Student: The site I'm looking at poses a mixed chemical problem. The target offers greasy side chains such as I31, F64 and I82, but acids (D32, E44, E74, E75) sit among them, along with small polar residues such as S78 and S79. A binder has to cover the grease without leaving the charges unanswered. The target is a cytochrome b5-like domain from Protostomia, a member of a family known for holding heme, and the binder is a nanobody. I number each chain sequentially from its first residue.
Target sequence: MPLNEVKVPMKEYSREEVKKHCNQQDCWIIIDRQVYDVTQYLAEHPGGVDVILEYGGRDATAAFLQKGHSADAEEILSSYLIGSLRT
Starting binder: QVQLQESGGGLVQPGGSLRLSCAASGDLFRLISMGWYRQAPGHQRELVAVKYRLIYIEYTESVKGRFTISRDNARKMVYLQMNSLKPEDTAVYYCNARLPVGPVGSRVKENYWGQGTQVTVSS

This is the structural model for those sequences.
């Protein structure tokens, strides 16, 4: 008799879920359909947060691609990957 | 827990071409980058090409314009197209994958390597 299924931690998110994470204390961004929780980064880099907060809860792919980010930017970003967008 | 298997090496004349393939297995969800390194006898392993998850690609100067890295995420493959090969490109070529270790926010990273594939460019 199956009683309860333990929910597997979600690696896929809807855009509606991501949109809720849009402030300095709880900030997610989307880049190339990947979801990043950058809250800790913002807490550690208060002087640079306004640009990232502009995209809190939103898709920053075009902005990221247009600015010609470096290997360092991708290295930092890789530490905060939490999942991908649900199709 | 990531395993890499290279193929496509061989003997080729100067000016020729080869395409190296690297098949990855295991969980690549948090992949940072995949790339190719090479090691000639008596030398240290050196970067050839690396492709990051999103957009950044880097090539060592001596291969720019001749080599192209590409990735097929669905098949978990990375490729190195090598054109206009020169004798100095002779080396064992290794596939590399980099992934973070630990929780979100950790700066610790781990490298995974394949067994290598020999490329020999000789007249």
């Amino acid at each position: 008799m199956p009683l309860n299924e333990v929910k597997v931690p979600m690696k896929e998110y809807s855009r509606e879920e991501v949109k809720k994470h849009c402030n300095q204390q709880d900030c997610w961004i989307i880049i190339d359909r990947q979801v990043y929780d950058v809250t800790q980064y913002l807490a550690e880099h208060p002087g640079g947060v306004d640009v990232i907060l502009e995209y809190g809860g939103r898709d920053a792919t075009a902005a990221f691609l247009q600015k010609g980010h470096s290997a360092d930017a991708e290295e930092i970003l890789s530490s905060y990957l939490i999942g991908s967008l649900r199709t | 827990q990531v395993q890499l298997q290279e193929s496509g090496g061989g003997l080729v004349q100067p000016g020729g071409s080869l395409r190296l393939s690297c098949a990855a297995s295991g969980d690549l969800f948090r992949l940072i980058s995949m790339g190719w390194y090479r090691q000639a006898p008596g030398h240290q392993r050196e970067l050839v090409a690396v492709k990051y998850r999103l957009i950044y690609i880097e090539y060592t100067e001596s291969v720019k314009g001749r080599f192209t890295i590409s990735r097929d995420n669905a098949r978990k493959m990375v490729y190195l197209q090598m054109n206009s090969l020169k004798p100095e490109d002779t080396a064992v070529y290794y596939c590399n994958a980099r992934l973070p270790v630990g929780p979100v926010g950790s700066r610790v990273k781990e490298n995974y390597w394949g067994q290598g594939t020999q490329v020999t460019v000789s007249s």

Tutor: One caution first: the structures, the contacts and the direction of every binding change here are computed, and no measurement has confirmed them. In the starting model, the binder's CDR2 lies along the target's E74, while CDR3 reaches E44, E75 and S79. We compare each step with the incumbent, the best design so far.

Student: Then let's begin with I32Y in CDR1 and R53L in CDR2. Is binding to the target worse or better with this pair?

Tutor: Worse, and by a large predicted margin, so the incumbent stays. Before the change, the binder's I32 rests against the target's S78, and R53 lies loosely near Q34, Y36, E74 and L81. Afterwards the prediction settles on no reliable placement, so there are no new contacts to read. One plausible inference is that L53 gives up a positive charge close to the acid E74, but the pair can't be separated.

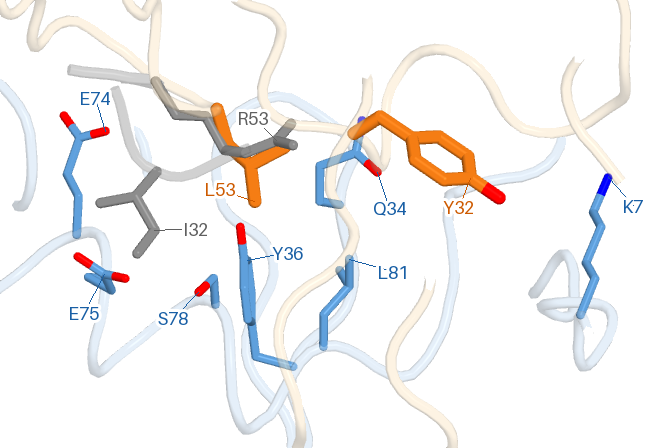
Close-up of I32Y and R53L, with the old side chains in gray, the new ones in orange and target residues, including E74, S78 and L81, in blue. Dashes in these pictures mark polar contacts in a single prediction; the text counts only contacts that most of the models share.

Student: Next, F29W in CDR1 with Y52N in CDR2. If we introduced both, should we expect the binder to improve?

Tutor: Yes, a plain improvement is predicted, and both mutations carry forward. F29 covers the target's I82 and G83. W29 instead spreads over V8, P9, M10, L81 and I82, and its side chain hydrogen-bonds to the backbone of V8. Y52 had packed against A71, E74 and E75 and hydrogen-bonded to E75; N52 keeps only the packing on E74. The larger aromatic surface at 29 probably outweighs that loss, though this step doesn't isolate it.

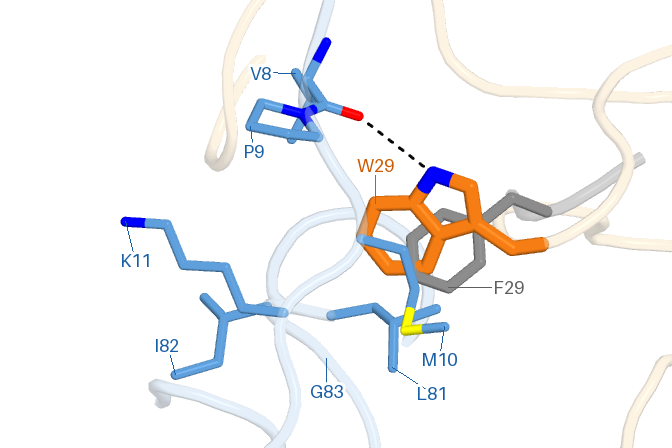
Close-up of F29W, with target residues including V8, P9, M10 and I82.

Student: Now two neighbors in CDR2, R53G and L54T. Do they do anything to binding at all?

Tutor: Yes, they weaken it, according to the prediction, and the incumbent stands. R53 has a backbone hydrogen bond to the target's E74, which G53 loses. L54 nestles among I31, D32, F64 and E74; T54 keeps I31 and E74 but drops F64 and D32, and the whole pose shifts. I'd infer that threonine, smaller and more polar, covers the greasy patch less well.

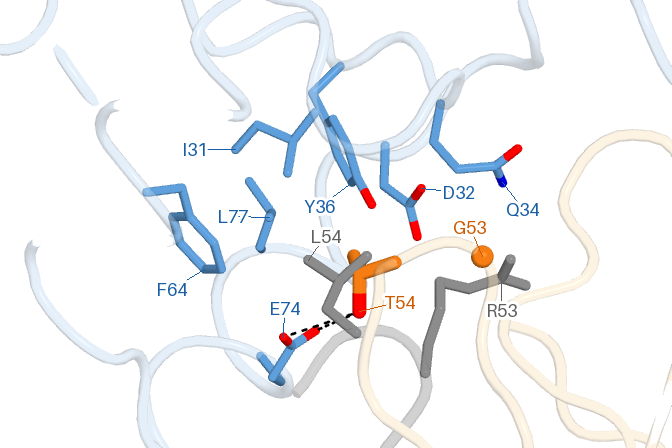
Close-up of R53G and L54T, with target residues including I31, D32, F64 and E74.

Student: Moving to CDR3: R98K and G105L. What outcome for binding would you anticipate?

Tutor: A steep decline is predicted, and neither mutation is kept. In the incumbent, R98 forms a salt bridge with the target's E75, and G105 pairs backbone to backbone with S79. With both changes, no dependable pose emerges. Lysine keeps the positive charge, so my tentative suspicion falls on the leucine, whose bulk may crowd a spot where glycine has no side chain.

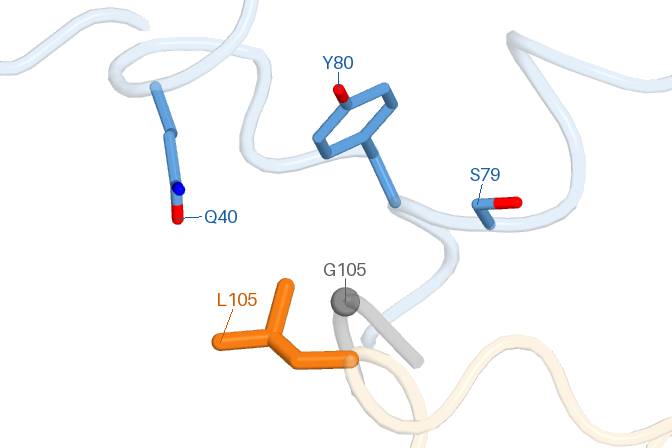
Close-up of G105L, with target residues Q40, S79 and Y80.

Student: Thinking about R30K in CDR1 and R107L in CDR3. Worth it?

Tutor: Probably not; binding is predicted to fall a long way, and the incumbent is unchanged. R30 packs against the target's V8. R107 makes a salt bridge with E44 and a hydrogen bond to Y80. The new pair has no pose we can trust. K30 is still positive, whereas L107 can't answer the charge on E44, which is a likely part of the trouble.

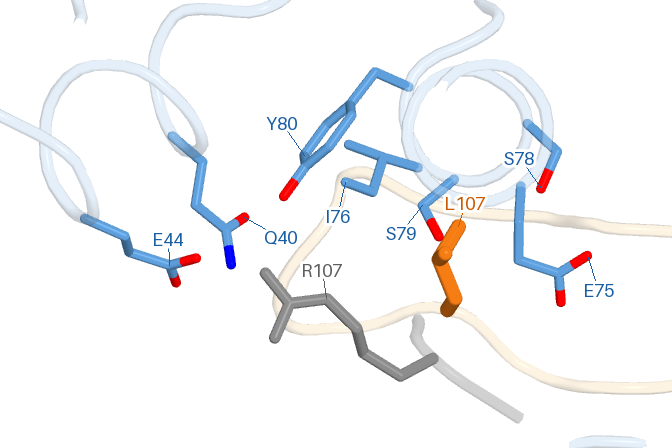
Close-up of R107L, laid onto the earlier design's pose, with target residues including E44, S79 and Y80.

Student: What about I32F in CDR1 with G105K in CDR3? Is binding better or worse?

Tutor: Much worse, by prediction, so both are dropped. The incumbent has I32 against the target's S78 and the backbone of G105 hydrogen-bonded to that of S79. Again the prediction finds no firm arrangement for the variant. Any side chain at 105 adds bulk beside that backbone pairing, which may be the problem, but F32 could contribute too.

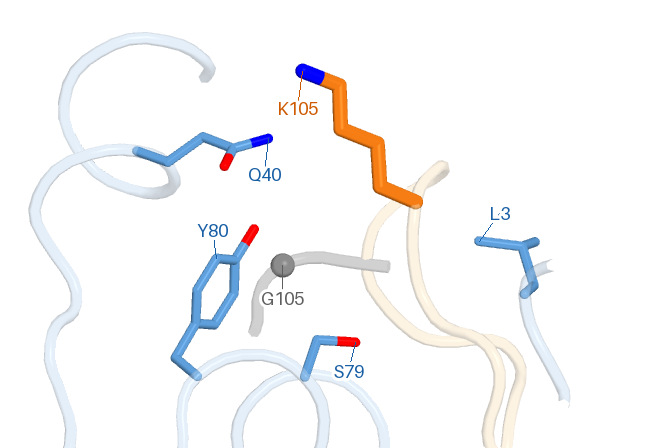
Close-up of G105K, laid onto the earlier design's pose, with target residues including L3, S79 and Y80.

Student: Suppose we introduce R30H in CDR1 and Y56F in CDR2. Should we expect a gain?

Tutor: No, expect a large decline; the incumbent holds. Oddly, the local changes look mild. H30 still packs on the target's V8. F56 keeps A71 and its backbone hydrogen bond to E74, losing only the contact with S70. Elsewhere, R53 even gains a salt bridge with D32, while W29 lets go of I82 and V101 lets go of L3. Those contacts don't account for so large a predicted drop.

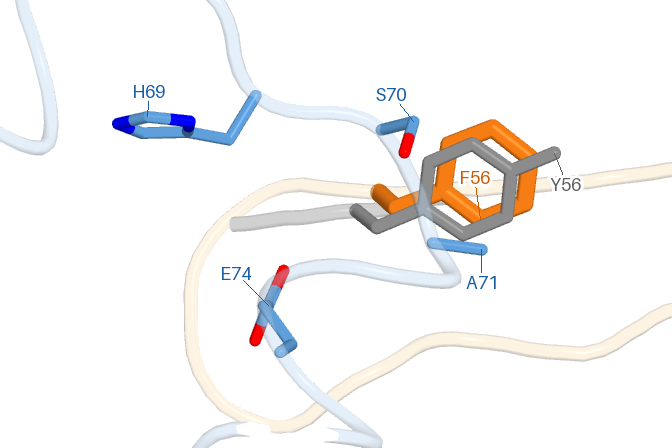
Close-up of Y56F, with target residues H69, S70, A71 and E74.

Student: And I32Q in CDR1 with R98Y in CDR3: does that do anything to binding?

Tutor: Yes, it weakens it severely in the prediction, so the incumbent remains. Q32 still touches the target's S78. Y98 only grazes E75, where R98 had a salt bridge. The binder's K109 now forms a salt bridge with E75, yet W29 loses P9, R30 loses V8 and N52 loses E74. An uncharged tyrosine can't replace arginine's attraction to an acid, which plausibly explains some of the fall.

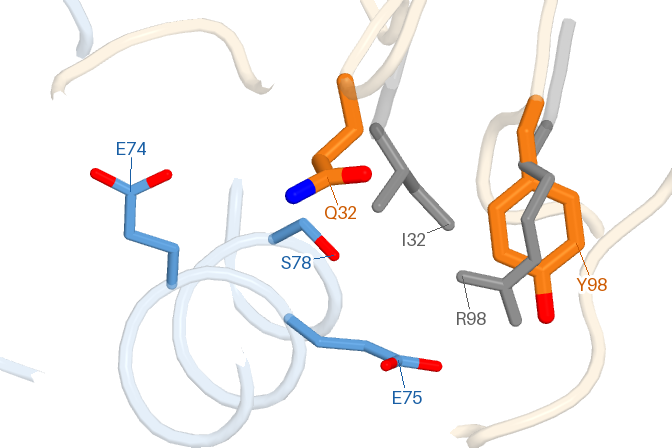
Close-up of I32Q and R98Y, with target residues E74, E75 and S78.

Student: If you tried W29I in CDR1 and P103T in CDR3, what would you anticipate?

Tutor: A sharp decline, again as a prediction, and W29 and P103 both stay. W29 covers the target's V8, P9, M10, L81 and I82 and hydrogen-bonds to V8's backbone; P103 packs on V6. The variant yields no pose worth interpreting. Isoleucine is greasy, but it is smaller than tryptophan and can't form that side-chain hydrogen bond, so I'd infer a real loss at 29, with T103's share unknown.

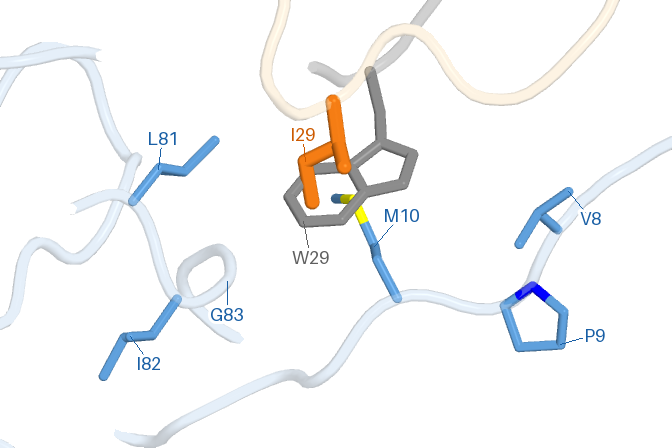
Close-up of W29I, with target residues including V8, P9, M10 and I82.

Student: Perhaps an aromatic swap, then: W29Y in CDR1, alongside I55S in CDR2. Worth it?

Tutor: Probably not; the predicted fall is large, and the incumbent keeps its place. W29 has the broad contact we just described. I55 packs on the target's L65 and hydrogen-bonds to E74 through its backbone. No stable placement is predicted with Y29 and S55. Small, polar serine would be expected to cover L65 poorly, and tyrosine is smaller than tryptophan, but we can't divide the blame.

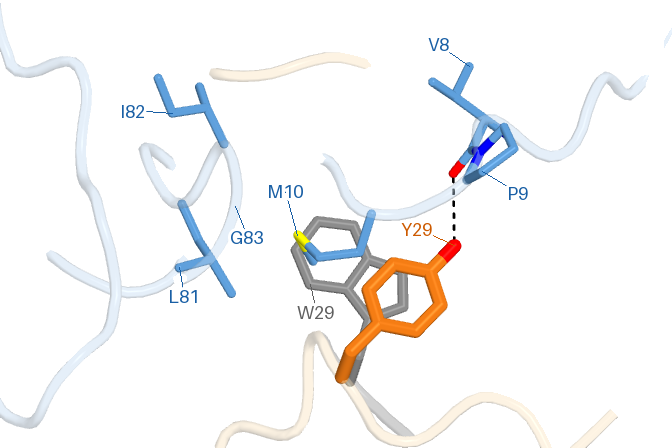
Close-up of W29Y, with target residues including V8, P9, M10 and L81.

Student: Y56N in CDR2 and R98H in CDR3 come next. Is binding worse or better?

Tutor: Worse, though not drastically, in the prediction; neither is adopted. N56 actually looks busy: it keeps A71 and the backbone hydrogen bond to the target's E74, and adds hydrogen bonds to E74 and to the backbone of H69 and S70. H98, however, barely reaches E75, so the salt bridge of R98 is gone, although K109 forms one there. L54 also loses D32, and P103 loses V6. Weaker positive charge at 98 is a reasonable suspect, since histidine is often neutral.

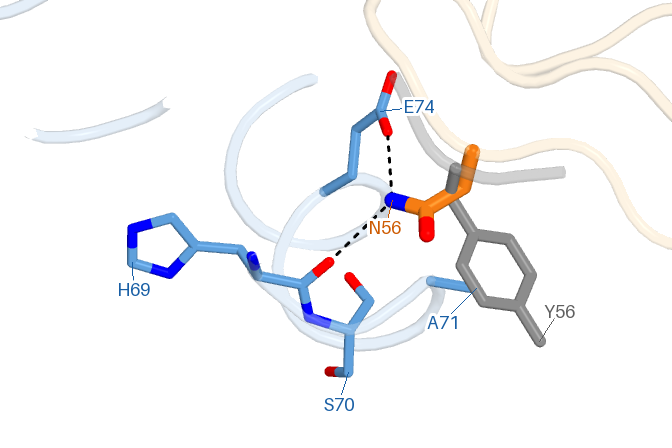
Close-up of Y56N, with target residues H69, S70, A71 and E74.

Student: If we introduced W29S in CDR1 and V104P in CDR3, should we expect improvement?

Tutor: No, expect a heavy predicted loss, and the incumbent survives. W29's wide contact with the target is at stake again, and V104 packs on Y80 and I82. With S29 and P104, the prediction can't place the binder convincingly. Serine has neither the size nor the greasiness to replace tryptophan, a likely contributor. What P104 does on its own is unclear.

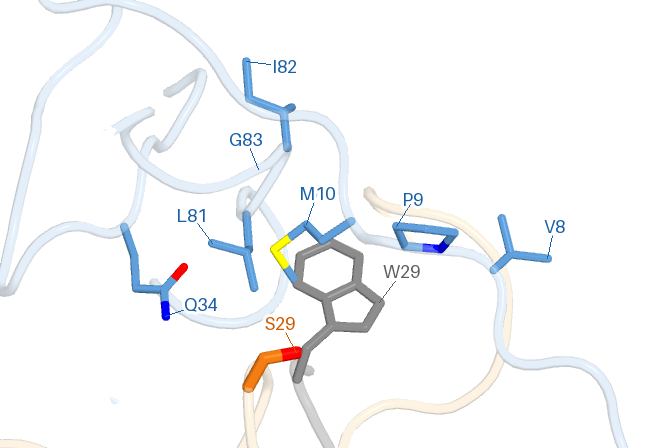
Close-up of W29S, with target residues including V8, P9, M10 and I82.

Student: Does I55E in CDR2, together with P103N in CDR3, do anything?

Tutor: Yes, it weakens binding greatly, by prediction, so I55 and P103 remain. I55's packing on the target's L65 and its backbone hydrogen bond to E74 both disappear, leaving E55 with only a slight touch on E74. N103 finds no lasting partner where P103 had V6, and the pose moves. Placing a negative side chain near the negative E74 probably causes repulsion.

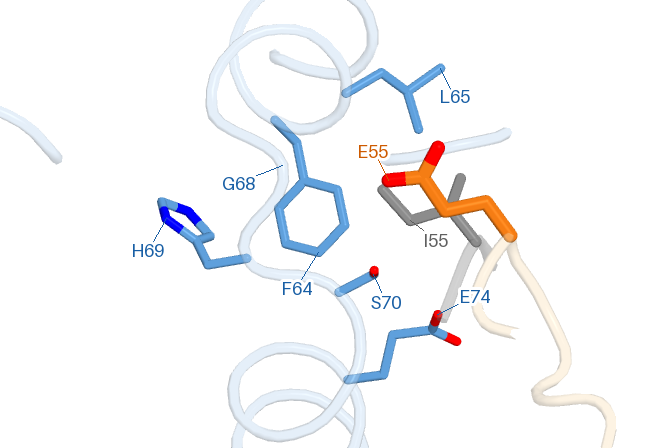
Close-up of I55E, with target residues including F64, L65, S70 and E74.

Student: Try R30Y in CDR1 and L54R in CDR2. What outcome would you anticipate?

Tutor: A marked decline is predicted, and the incumbent is kept. R30 leans on the target's V8, while L54 sits among I31, D32, F64 and E74 with a backbone hydrogen bond to E74. No credible pose comes back for the variant. Arginine might seem suited to the nearby acids, but its charge is a poor match for I31 and F64, which may matter more here.

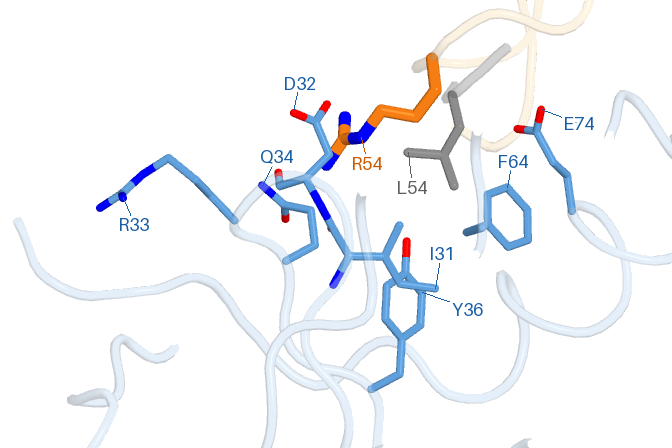
Close-up of L54R, laid onto the earlier design's pose, with target residues including I31, D32, F64 and E74.

Student: Staying in CDR2, I'm thinking about N52Y and L54I. Worth it?

Tutor: Probably, yes. A plain gain in binding is predicted, and both mutations join the incumbent. N52 touches only the target's E74. Y52 packs on A71, E74 and E75 and hydrogen-bonds to E75, as it did in the starting design, but now with W29 also present. I54 keeps I31, F64, E74 and the backbone hydrogen bond, giving up D32. The recovered contacts at 52 are the likelier source of the gain, though L54I isn't tested alone.

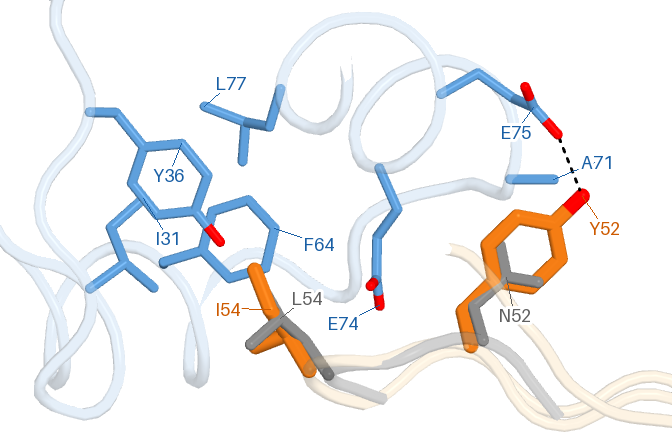
Close-up of N52Y and L54I, with target residues including I31, F64, A71, E74 and E75.

Student: From that new incumbent, take W29F in CDR1 and I54F in CDR2. Better or worse?

Tutor: Far worse, says the prediction, so W29 and I54 stay. F29 keeps M10 and L81 and touches G83, but loses V8, P9, I82 and the hydrogen bond to V8's backbone. F54 gains the target's D32 and L77 while holding I31, F64 and E74. Since 54 gains contacts, the loss at 29 looks the more likely cause: phenylalanine is smaller, and its side chain can't hydrogen-bond.

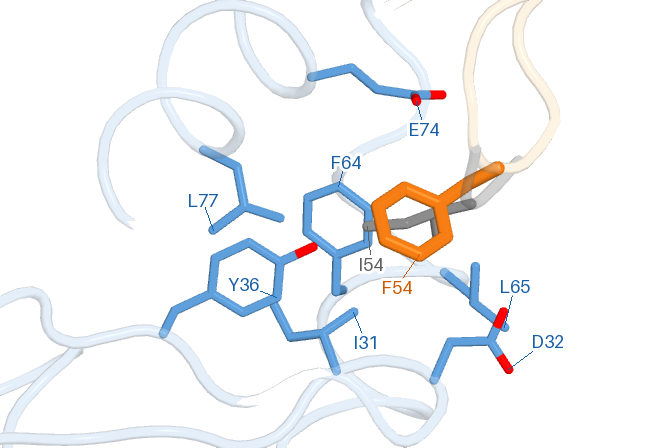
Close-up of I54F, with target residues including I31, D32, F64, E74 and L77.

Student: And Y52R with I55Y, both in CDR2? Should we expect improvement?

Tutor: No, expect a decline, a plain one rather than a collapse, so the incumbent stands. R52 gains a salt bridge with the target's E75 and a hydrogen bond to A71's backbone, but it loses Y52's packing on A71 and E75. Y55 keeps L65 and E74, and adds F64 and a hydrogen bond to H69's backbone. Y56 loses S70. On contacts alone the variant looks respectable, so they don't really explain the predicted drop.

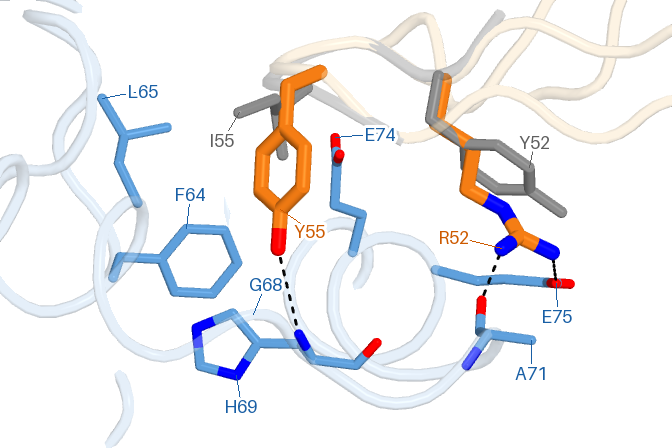
Close-up of Y52R and I55Y, with target residues including F64, L65, H69, A71 and E75.

Student: So which design comes out on top?

Tutor: The one formed by N52Y and L54I. Relative to the starting binder it differs by F29W and L54I, with Y52 back in place, and its predicted binding is far better than the start's.
Final binder: QVQLQESGGGLVQPGGSLRLSCAASGDLWRLISMGWYRQAPGHQRELVAVKYRIIYIEYTESVKGRFTISRDNARKMVYLQMNSLKPEDTAVYYCNARLPVGPVGSRVKENYWGQGTQVTVSS

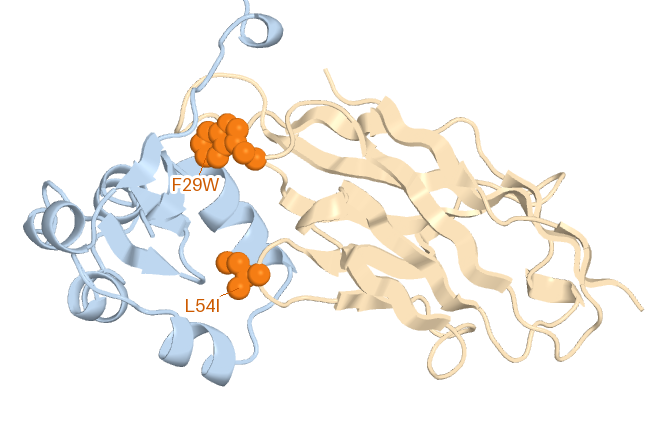
The whole final complex, with the target in pale blue, the binder in pale orange and the side chains that differ from the start as orange spheres.

Student: What, then, does this target want from a binder?

Tutor: Remember that every step changed a pair, so these are leanings in the predictions, not isolated effects. At 29 they favor a broad aromatic that can also hydrogen-bond: tryptophan lies over the target's V8 to M10 stretch, L81 and I82, and every step replacing it with I, Y, S or F fares far worse. At 54 they favor a branched, greasy side chain, leucine or isoleucine, against I31 and F64; steps with T, R or F there all lose ground. Position 55 also favors isoleucine, beside L65, with serine and glutamate appearing in worse steps than tyrosine.

At 52, tyrosine suits A71, E74 and E75 better than a bare charge seems to. For the acids, the predictions favor arginine at 98 facing E75 and at 107 facing E44; even lysine at 98 appears in a failed pair. Glycine at 105 looks worth protecting, since both bulkier replacements come with steep declines beside S79. I32, Y56, P103 and V104 are best left alone too, though the evidence there is thinner.

What to avoid, then, is shrinking the tryptophan, putting polar or charged groups against the greasy patch, adding negative charge near E74, and trading away the arginines. And don't judge by contacts alone: some variants gain hydrogen bonds or salt bridges and are still predicted to bind less well.